A methionine lies on a strand of the target, a periplasmic protein from Shewanella, with a lysine nearby and a largely polar loop just before it. The binder is a 65-residue minibinder.

Target sequence: MIKKHILLALIVAYSSQSYATIINAETFKNLDYKSAVTTAHTLYKNNEGIMIKVLPDRIVATFSDGNSSSVAIPKDQFFLSIAPYINSSHPCTNHVLTGCTGEIINQTMKVVMIDTDTGETLIDKKMTTQRDGFIDFWVPKDKNLAFNIYYEAKDGSKRVAREVLSTFNNDRTCITTMKLIES

Starting binder: DEEKRDELESLYDMLQYMLQQYANGNAPEMFSSSDDDDDDDDEGYAAFFRVFFRVLQKLLELLAQ

The two are predicted to dock like this:
């Protein structure tokens, strides 16, 4: 009895985990906007040439056959992806989830985000840079947001990057301007 | 015409992305599924340029409409 249920559960779980979701223009357009980002992270530096780009109002996937599709972002939200750096960064305007690369990978930083209009602290927590070197944020649209990012580098130095980032229709979704300066 | 504009932008953005990957030395790996450990992989570059020119042709075809 118990062995039978464990075996069945293991078979179902294993089959579900080993089942690859086909990602193409048709399947991408049906994703929720947050799921589109998490799906795109699984395709970071893929060998299928899939480009997934985040614009202020939508997330666009383009495939090697030239077909594309998009997922709308809610009008009250804005996607920011930030790659804090010490030594080098690359110019970036619209974030490409599948190809943009930041310097500092898998490192924990303290992030404080303040709404400059109200003075309210909206984020005050530790966050970890992803394998692409970025930290992702879903933030309010049409705001000026003060970001303070604190990092203790491997050499023991304490560093901070500060920038006011805006989230209007023509603003950048990719931030590579935040240099971590020894404090 | 919104659909056509979005398609044009996506094709243009794809070409721009591919050129950036080429400049960064990533072009041979973009479309190659081979684990082949040969020297410079001419197959990877060939695949890259086949896709690049296919996307370019699609863009030009759309503009001609």
């Amino acid at each position: 009895m118990i062995k039978k249920h464990i075996l069945l559960a293991l078979i179902v779980a294993y089959s579900s985990q080993s089942y690859a979701t086909i990602i193409n223009a048709e399947t991408f357009k049906n994703l929720d906007y947050k799921s589109a980002v998490t799906t795109a992270h699984t395709l970071y530096k893929n060998n299928e040439g899939i480009m997934i780009k985040v614009l202020p109002d939508r997330i666009v996937a383009t495939f090697s056959d030239g077909n594309s599709s998009s997922v709308a972002i809610p009008k009250d939200q804005f996607f920011l992806s930030i790659a804090p750096y010490i030594n080098s960064s690359h110019p970036c305007t619209n974030h490409v989830l599948t190809g943009c690369t930041g310097e500092i990978i898998n490192q924990t930083m303290k992030v404080v985000m303040i709404d400059t209009d109200t003075g309210e602290t909206l984020i005050d927590k530790k966050m970890t840079t992803q394998r692409d070197g970025f930290i992702d944020f879903w933030v309010p649209k049409d705001k000026n947001l003060a970001f303070n990012i604190y990092y203790e580098a491997k050499d023991g130095s304490k560093r901070v990057a500060r920038e006011v980032l805006s989230t209007f229709n023509n603003d950048r979704t990719c931030i590579t301007t935040m240099k971590l300066i020894e404090s | 015409d919104e659909e056509k504009r979005d398609e044009l932008e996506s094709l243009y953005d794809m070409l721009q992305y591919m050129l950036q990957q080429y400049a960064n030395g990533n072009a041979p790996e973009m479309f190659s599924s081979s684990d082949d450990d040969d020297d410079d992989d001419d197959e990877g570059y060939a695949a890259f340029f086949r896709v690049f020119f296919r996307v370019l042709q699609k863009l030009l075809e759309l503009l001609a409409q």

Nothing here was assayed: every structure and every effect on binding is a model's prediction. Substitutions are always in the binder, and the residues they touch are the target's. Each mutant is made from, and compared with, the best design so far.

## Mutant 1

Q: The starting design has no reliable pose, so Met14, in its first helix, has no known partners. Is Met14Val predicted to make a weaker binder?

A: Yes, weaker, and it is dropped. The pose stays uncertain, so no contacts explain the decline.

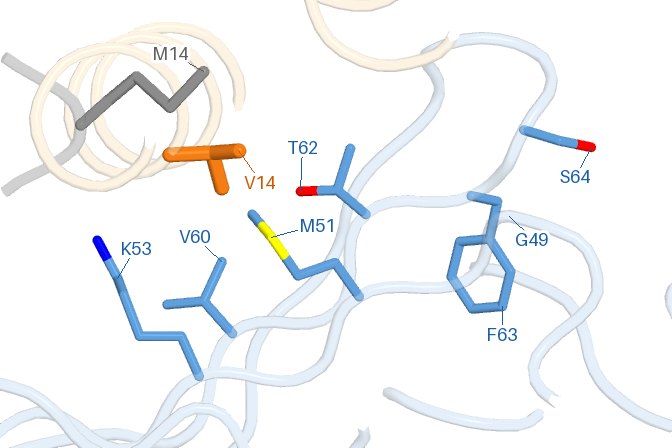
Met14Val near target Gly49, Met51 and Thr62, with the old side chain gray, the new one orange and target residues blue. The close-ups each come from a single predicted structure, whose polar contacts are dashed; some don't hold up in repeat predictions, and the text doesn't count them.

## Mutant 2

Q: Tyr17 (first helix), Phe31 (a loop) and Arg54 (third helix) likewise lack defined partners. Which way does predicted binding move with Tyr17Met + Phe31Ile + Arg54Asp?

A: Downward, so the starting design stays. Again no dependable pose emerges, and no single substitution can be blamed.

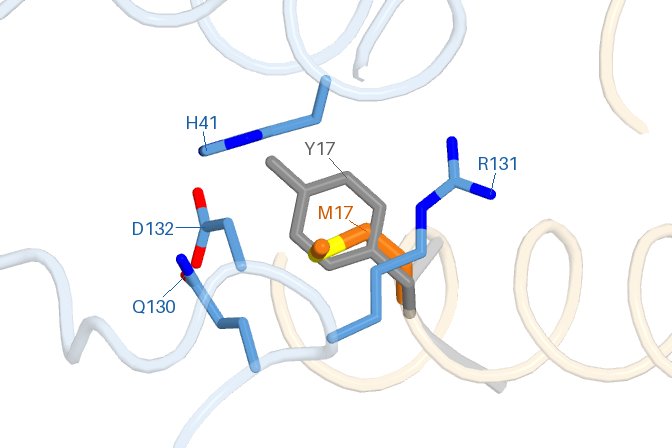
Tyr17Met near target His41, Gln130, Arg131 and Asp132, with the old binder laid onto the new pose.

## Mutant 3

Q: Asp6, Met14 and Tyr17, all in the first helix, have no established contacts. In the model, does Asp6Glu + Met14Tyr + Tyr17Phe tighten or loosen the complex?

A: It tightens the modelled complex greatly, and all three are carried forward. Tyr14 hydrogen-bonds to the backbone of Gly49 and lies against Gly49, Met51, Thr62, Phe63 and Ser64. Phe17 rests on Ile50, Met51 and Val96, while Glu6 finds no lasting partner. About a helical turn apart, the two rings probably anchor the helix by covering Met51 together, though no substitution is isolated here.

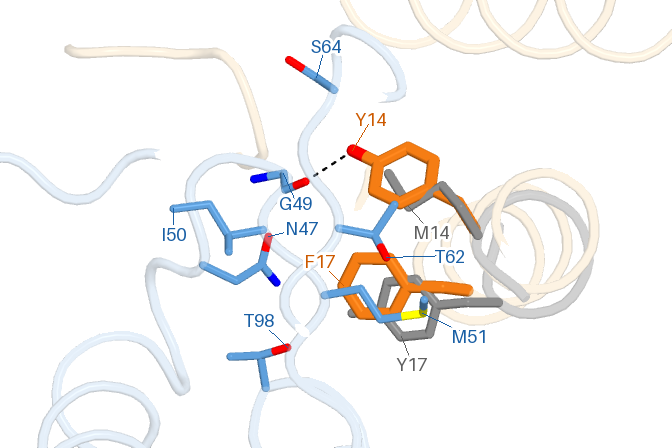
Met14Tyr and Tyr17Phe beside target Gly49, Ile50, Met51, Thr62 and Ser64.

## Mutant 4

Q: Leu11, in the first helix, grazes Gly66, and Tyr14 bonds to Gly49 while packing around Met51. Would Leu11Ile + Tyr14Phe be expected to tighten or loosen the grip?

A: Loosen it, by prediction, so neither is kept. Phe14 touches the same residues but has no hydroxyl to offer Gly49, and Ile11 makes no regular contact. New hydrogen bonds from the binder to Lys45 and Asn46 do not compensate. The missing hydroxyl is a likely cause, though isoleucine, less suited to helices than leucine, may contribute.

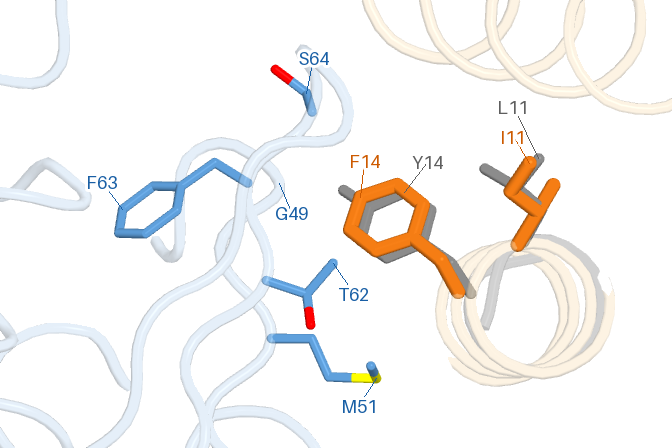
Tyr14Phe and Leu11Ile near target Gly49, Met51 and Thr62, with the old binder laid onto the new pose.

## Mutant 5

Q: Phe17 covers Ile50, Met51 and Val96. Does Phe17Arg retain, exceed or fall short of the predicted binding of the best design so far?

A: It falls far short and is discarded. Arg17 touches only Met51, and binder Gln21 and Phe31 lose contacts with Asn47 and Ser64. This lone substitution shows that position 17 matters, presumably because a flexible, charged side chain covers a hydrophobic patch poorly.

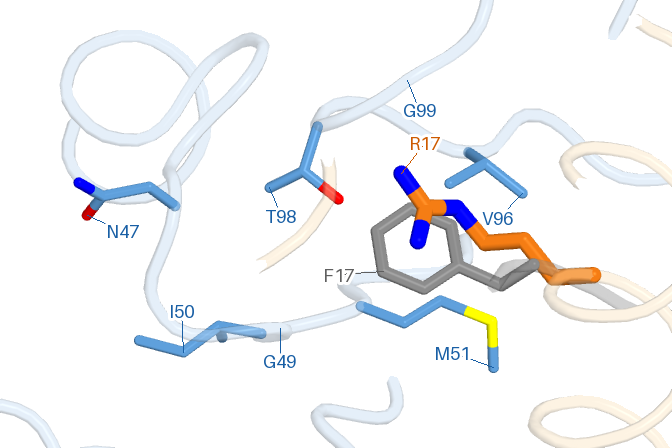
Phe17Arg beside target Ile50, Met51 and Val96.

## Mutant 6

Q: Along the first helix, Ser10 brushes Thr62 and Ser68, Asp13 forms a salt bridge with Lys53, and Phe17 covers the hydrophobic patch. Does Ser10Phe + Asp13Phe + Phe17Asp weaken predicted binding?

A: Yes, severely, and it is set aside. The model no longer places the binder reliably. Lys53 is denied its acidic partner and the patch is offered a carboxylate, either of which could be costly.

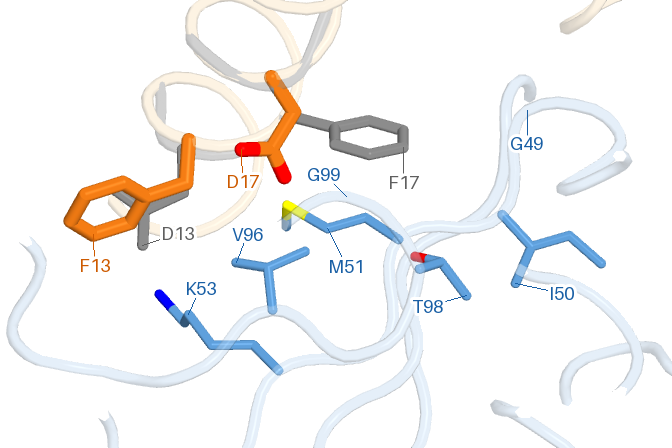
Phe17Asp and Asp13Phe near target Ile50, Met51, Lys53 and Val96, with the mutant laid onto the earlier design's pose.

## Mutant 7

Q: Asp13 pairs with Lys53, and Tyr14 reaches from Gly49 to Ser64. In which direction does Asp13Thr + Tyr14His move computed binding?

A: Sharply downward, so both are dropped. Thr13 leans on Met51 and Lys53 without a salt bridge. His14 keeps the Gly49 hydrogen bond but no longer packs against Gly49 or Ser64. That bond alone seems insufficient, and tyrosine's larger ring may matter too, although the change at 13 could share the blame.

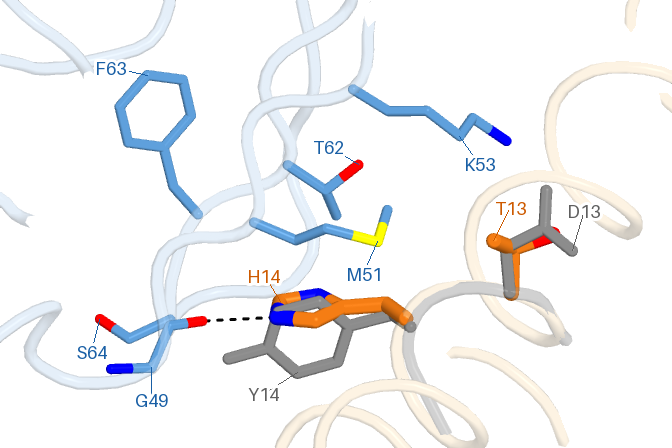
Tyr14His and Asp13Thr beside target Gly49, Met51, Lys53 and Ser64.

## Mutant 8

Q: Arg54, in the third helix, hydrogen-bonds to the backbone of Ser64. Does Arg54Lys tighten or loosen the modelled complex?

A: Neither; the prediction is about the same, and Arg54 stays. Lys54 holds no consistent contact, while binder Asp13 picks up Met51. The bond to Ser64 therefore appears dispensable.

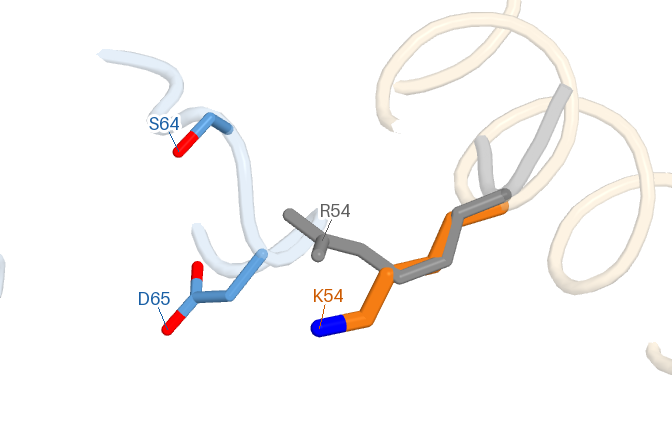
Arg54Lys near target Ser64 and Asp65.

## Mutant 9

Q: Leu11 skims Gly66, Asp13 pairs with Lys53, and Phe17 sits on Ile50, Met51 and Val96. Would Leu11Asp + Asp13Leu + Phe17Asn tighten or loosen the predicted grip?

A: Loosen it greatly, and none is retained. With no trustworthy pose, the reason is a guess: a small polar amide probably cannot replace the ring, and leucine offers Lys53 no polar partner.

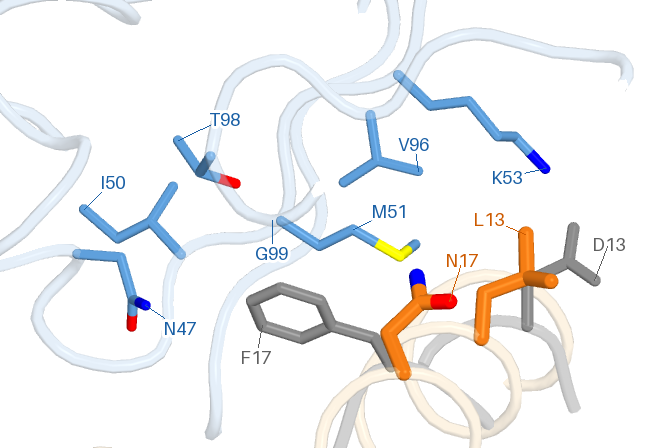
Phe17Asn and Asp13Leu near target Ile50, Met51, Lys53 and Val96, with the mutant laid onto the earlier design's pose.

## Mutant 10

Q: Asp13 engages Lys53, Phe17 the hydrophobic patch, and Phe31 the residues Glu48, Gly49 and Ser64. Does Asp13Glu + Phe17Met + Phe31Val retain, exceed or fall short of the current predicted binding?

A: It falls far short and is rejected. The pose becomes uncertain even though each position stays acidic or hydrophobic as before. Shape may matter as much as chemical class, since two flat rings disappear together.

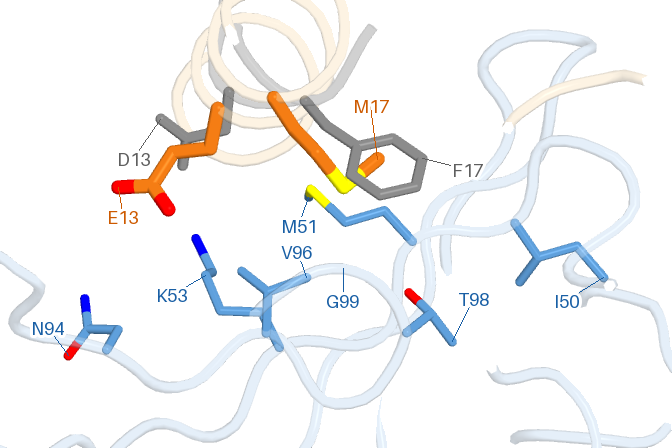
Phe17Met and Asp13Glu near target Ile50, Met51, Lys53 and Val96.

## Mutant 11

Q: Gln21, in the first helix, hydrogen-bonds to Asn47. Is Gln21Arg predicted to make a weaker binder?

A: Not weaker; stronger, in fact, and it becomes the best design so far. Arg21 lies against Glu48 and forms a salt bridge with it. Binder Met30 also gains contact with Glu48, and Asp13 with Met51. A long, positive side chain likely suits this acidic spot on the target's loop.

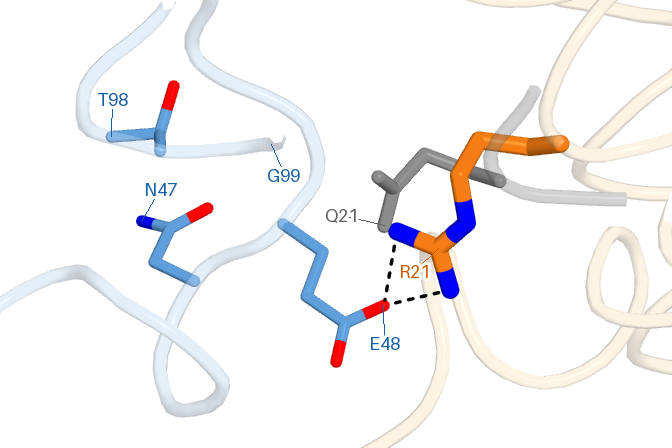
Gln21Arg beside target Asn47 and Glu48.

## Mutant 12

Q: Glu6 just reaches target Arg58, Phe17 covers its patch, and Val55, in the third helix, brushes Ser64 and Gly66. Which way does Glu6Asp + Phe17Trp + Val55Gln move predicted binding?

A: Steeply downward, so mutant 11 stands. Trp17 touches Gly49, Ile50 and Met51 but misses Val96; binder Tyr14 loses Ser64, and Arg21 its salt bridge. Asp6 still grazes Arg58, and Gln55 adds backbone hydrogen bonds to Phe63, Ser64 and Gly66. The bulkier ring may unseat its neighbors, but it is not tested alone.

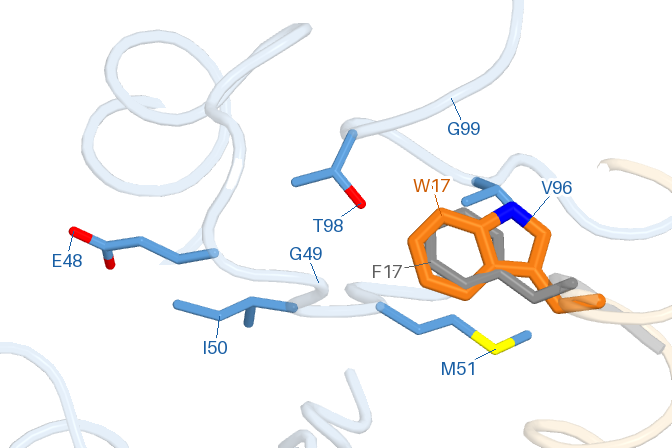
Phe17Trp beside target Gly49, Ile50, Met51 and Val96.

## Mutant 13

Q: Asp13 contacts Met51 and pairs with Lys53, while loop residues Ser32 and Ser33 have no regular partners. In the model, does Asp13Ser + Ser32Thr + Ser33Pro tighten or loosen the complex?

A: It tightens the modelled complex, and all three are adopted. Ser13 still touches Met51 and now hydrogen-bonds to Lys53, so a charge at 13 is not essential. Thr32 and Pro33 lightly touch Asn47. Binder Phe31 gains packing with Glu48, while Arg21 loses its salt bridge. These contacts do not clearly explain the gain; proline may stiffen the loop.

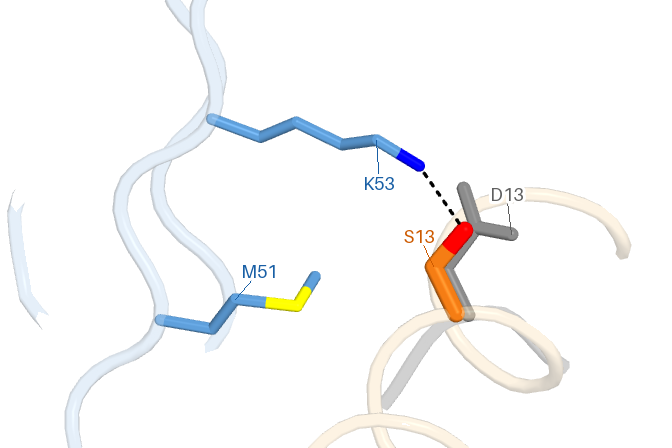
Asp13Ser beside target Met51 and Lys53.

## Mutant 14

Q: Ser10 only skims Met51, Val60, Thr62 and Ser68, and Asn26, in the second helix, has no persistent contact. Would Ser10Asn + Asn26Glu be expected to tighten or loosen the grip?

A: Tighten it, by prediction, making this the best design so far. Asn10 rests on Ser68 and hydrogen-bonds to it, and Glu26 lies against Lys45 in a salt bridge. Binder Tyr14 gives up its packing on Gly49. Both longer side chains plausibly help by reaching polar partners, but their shares cannot be separated.

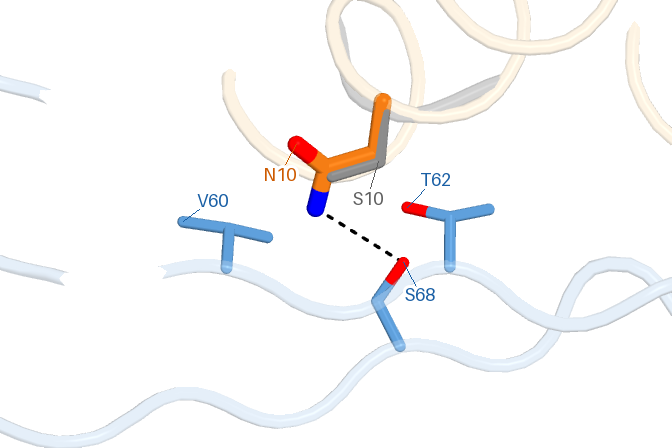
Ser10Asn beside target Val60, Thr62 and Ser68.

## Mutant 15

Q: Val55 makes glancing contact with Ser64 and Gly66. Does Val55Asn retain, exceed or fall short of the predicted binding of the best design so far?

A: It roughly retains it, and Val55 stays. Asn55 hydrogen-bonds to the backbone of both residues, perhaps only replacing bonds that these groups would make with water.

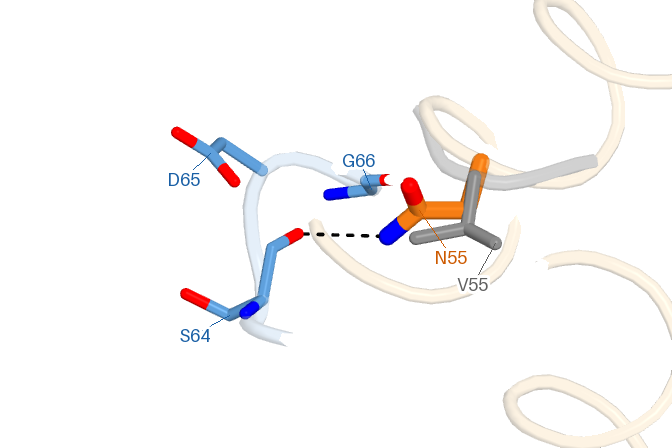
Val55Asn beside target Ser64, Asp65 and Gly66.

## Mutant 16

Q: Glu7, in the first helix, has no steady partner, and Val55 still brushes Ser64 and Gly66. Does Glu7Arg + Val55Asn weaken predicted binding?

A: Not weaker, just about equivalent, and it is not adopted. Asn55 makes the same backbone bonds, binder Lys58 loses its bond to Asn67, and Arg7 finds no partner. Reversing the charge at 7 probably matters little because it lies outside the interface.

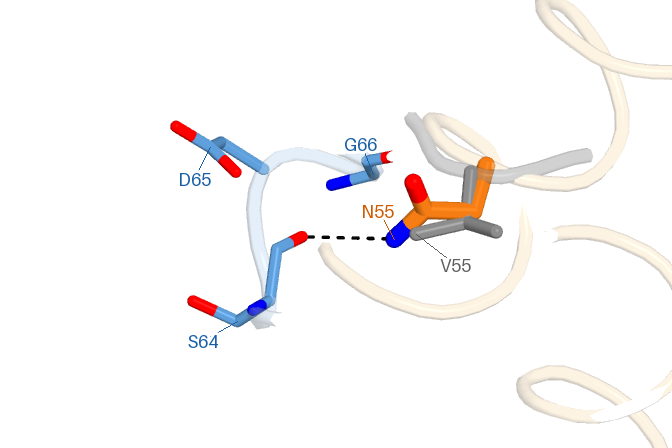
Val55Asn, made here with Glu7Arg, beside target Ser64, Asp65 and Gly66.

## Mutant 17

Q: Binder Ala47, in the third helix, has no lasting contact with the target. Where does computed binding go with Ala47Ile?

A: Nowhere; it stays about flat, and Ala47 remains. Ile47 makes no lasting contact either, so its extra bulk presumably has nothing on the target to cover.

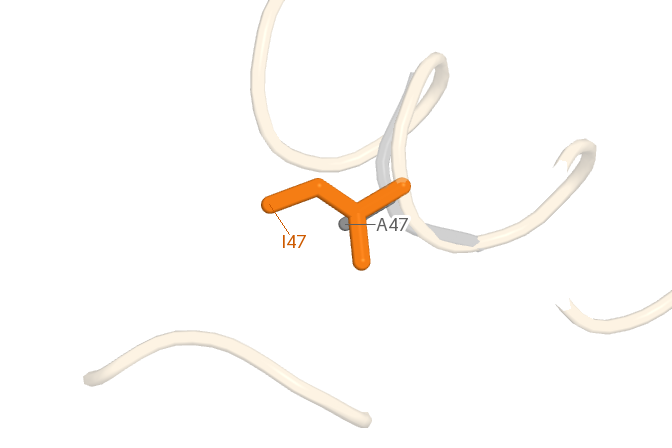
Ala47Ile, with no target residue close enough to be drawn.

## What this target wants

The best design overall is mutant 14, which has a confidently modelled interface and is predicted to bind far better than the start. It carries Asp6Glu + Ser10Asn + Asp13Ser + Met14Tyr + Tyr17Phe + Gln21Arg + Asn26Glu + Ser32Thr + Ser33Pro.

Final binder: DEEKREELENLYSYLQFMLQRYANGEAPEMFTPSDDDDDDDDEGYAAFFRVFFRVLQKLLELLAQ

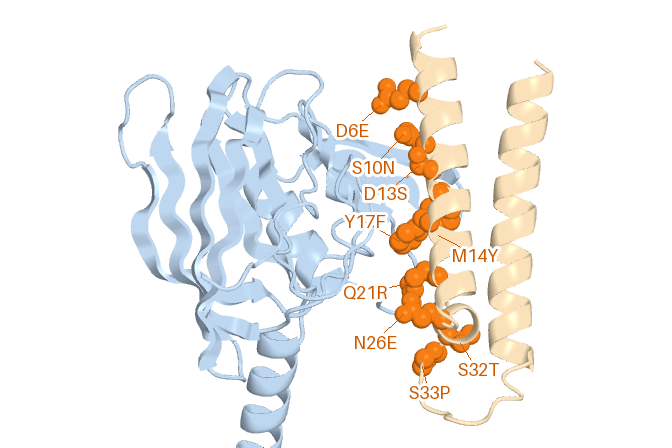
The whole final complex, target pale blue and binder pale orange, with side chains that differ from the start as orange spheres.

The predictions favor two aromatic rings on the binder's first helix, meeting over target Met51. Position 17 suits phenylalanine, which also covers Ile50 and Val96. Position 14 suits tyrosine, combining broad packing with a hydrogen bond to the Gly49 backbone.

Around this core they favor matched polar partners: binder Ser13 and Glu9 for target Lys53, Asn10 for Ser68, Glu26 for Lys45, and Glu6 for Arg58. Arginine is favored at 21, although it ends up against Lys45 without its earlier salt bridge. Binder Phe31 adds packing on Glu48, Gly49 and Ser64.

The predictions argue against charged, polar or oversized replacements at 17, and against losing tyrosine's hydroxyl or ring size at 14, though only Phe17Arg was tested alone. Extra backbone hydrogen bonds from position 55, and changes at binder positions 7 and 47, bring no predicted gain.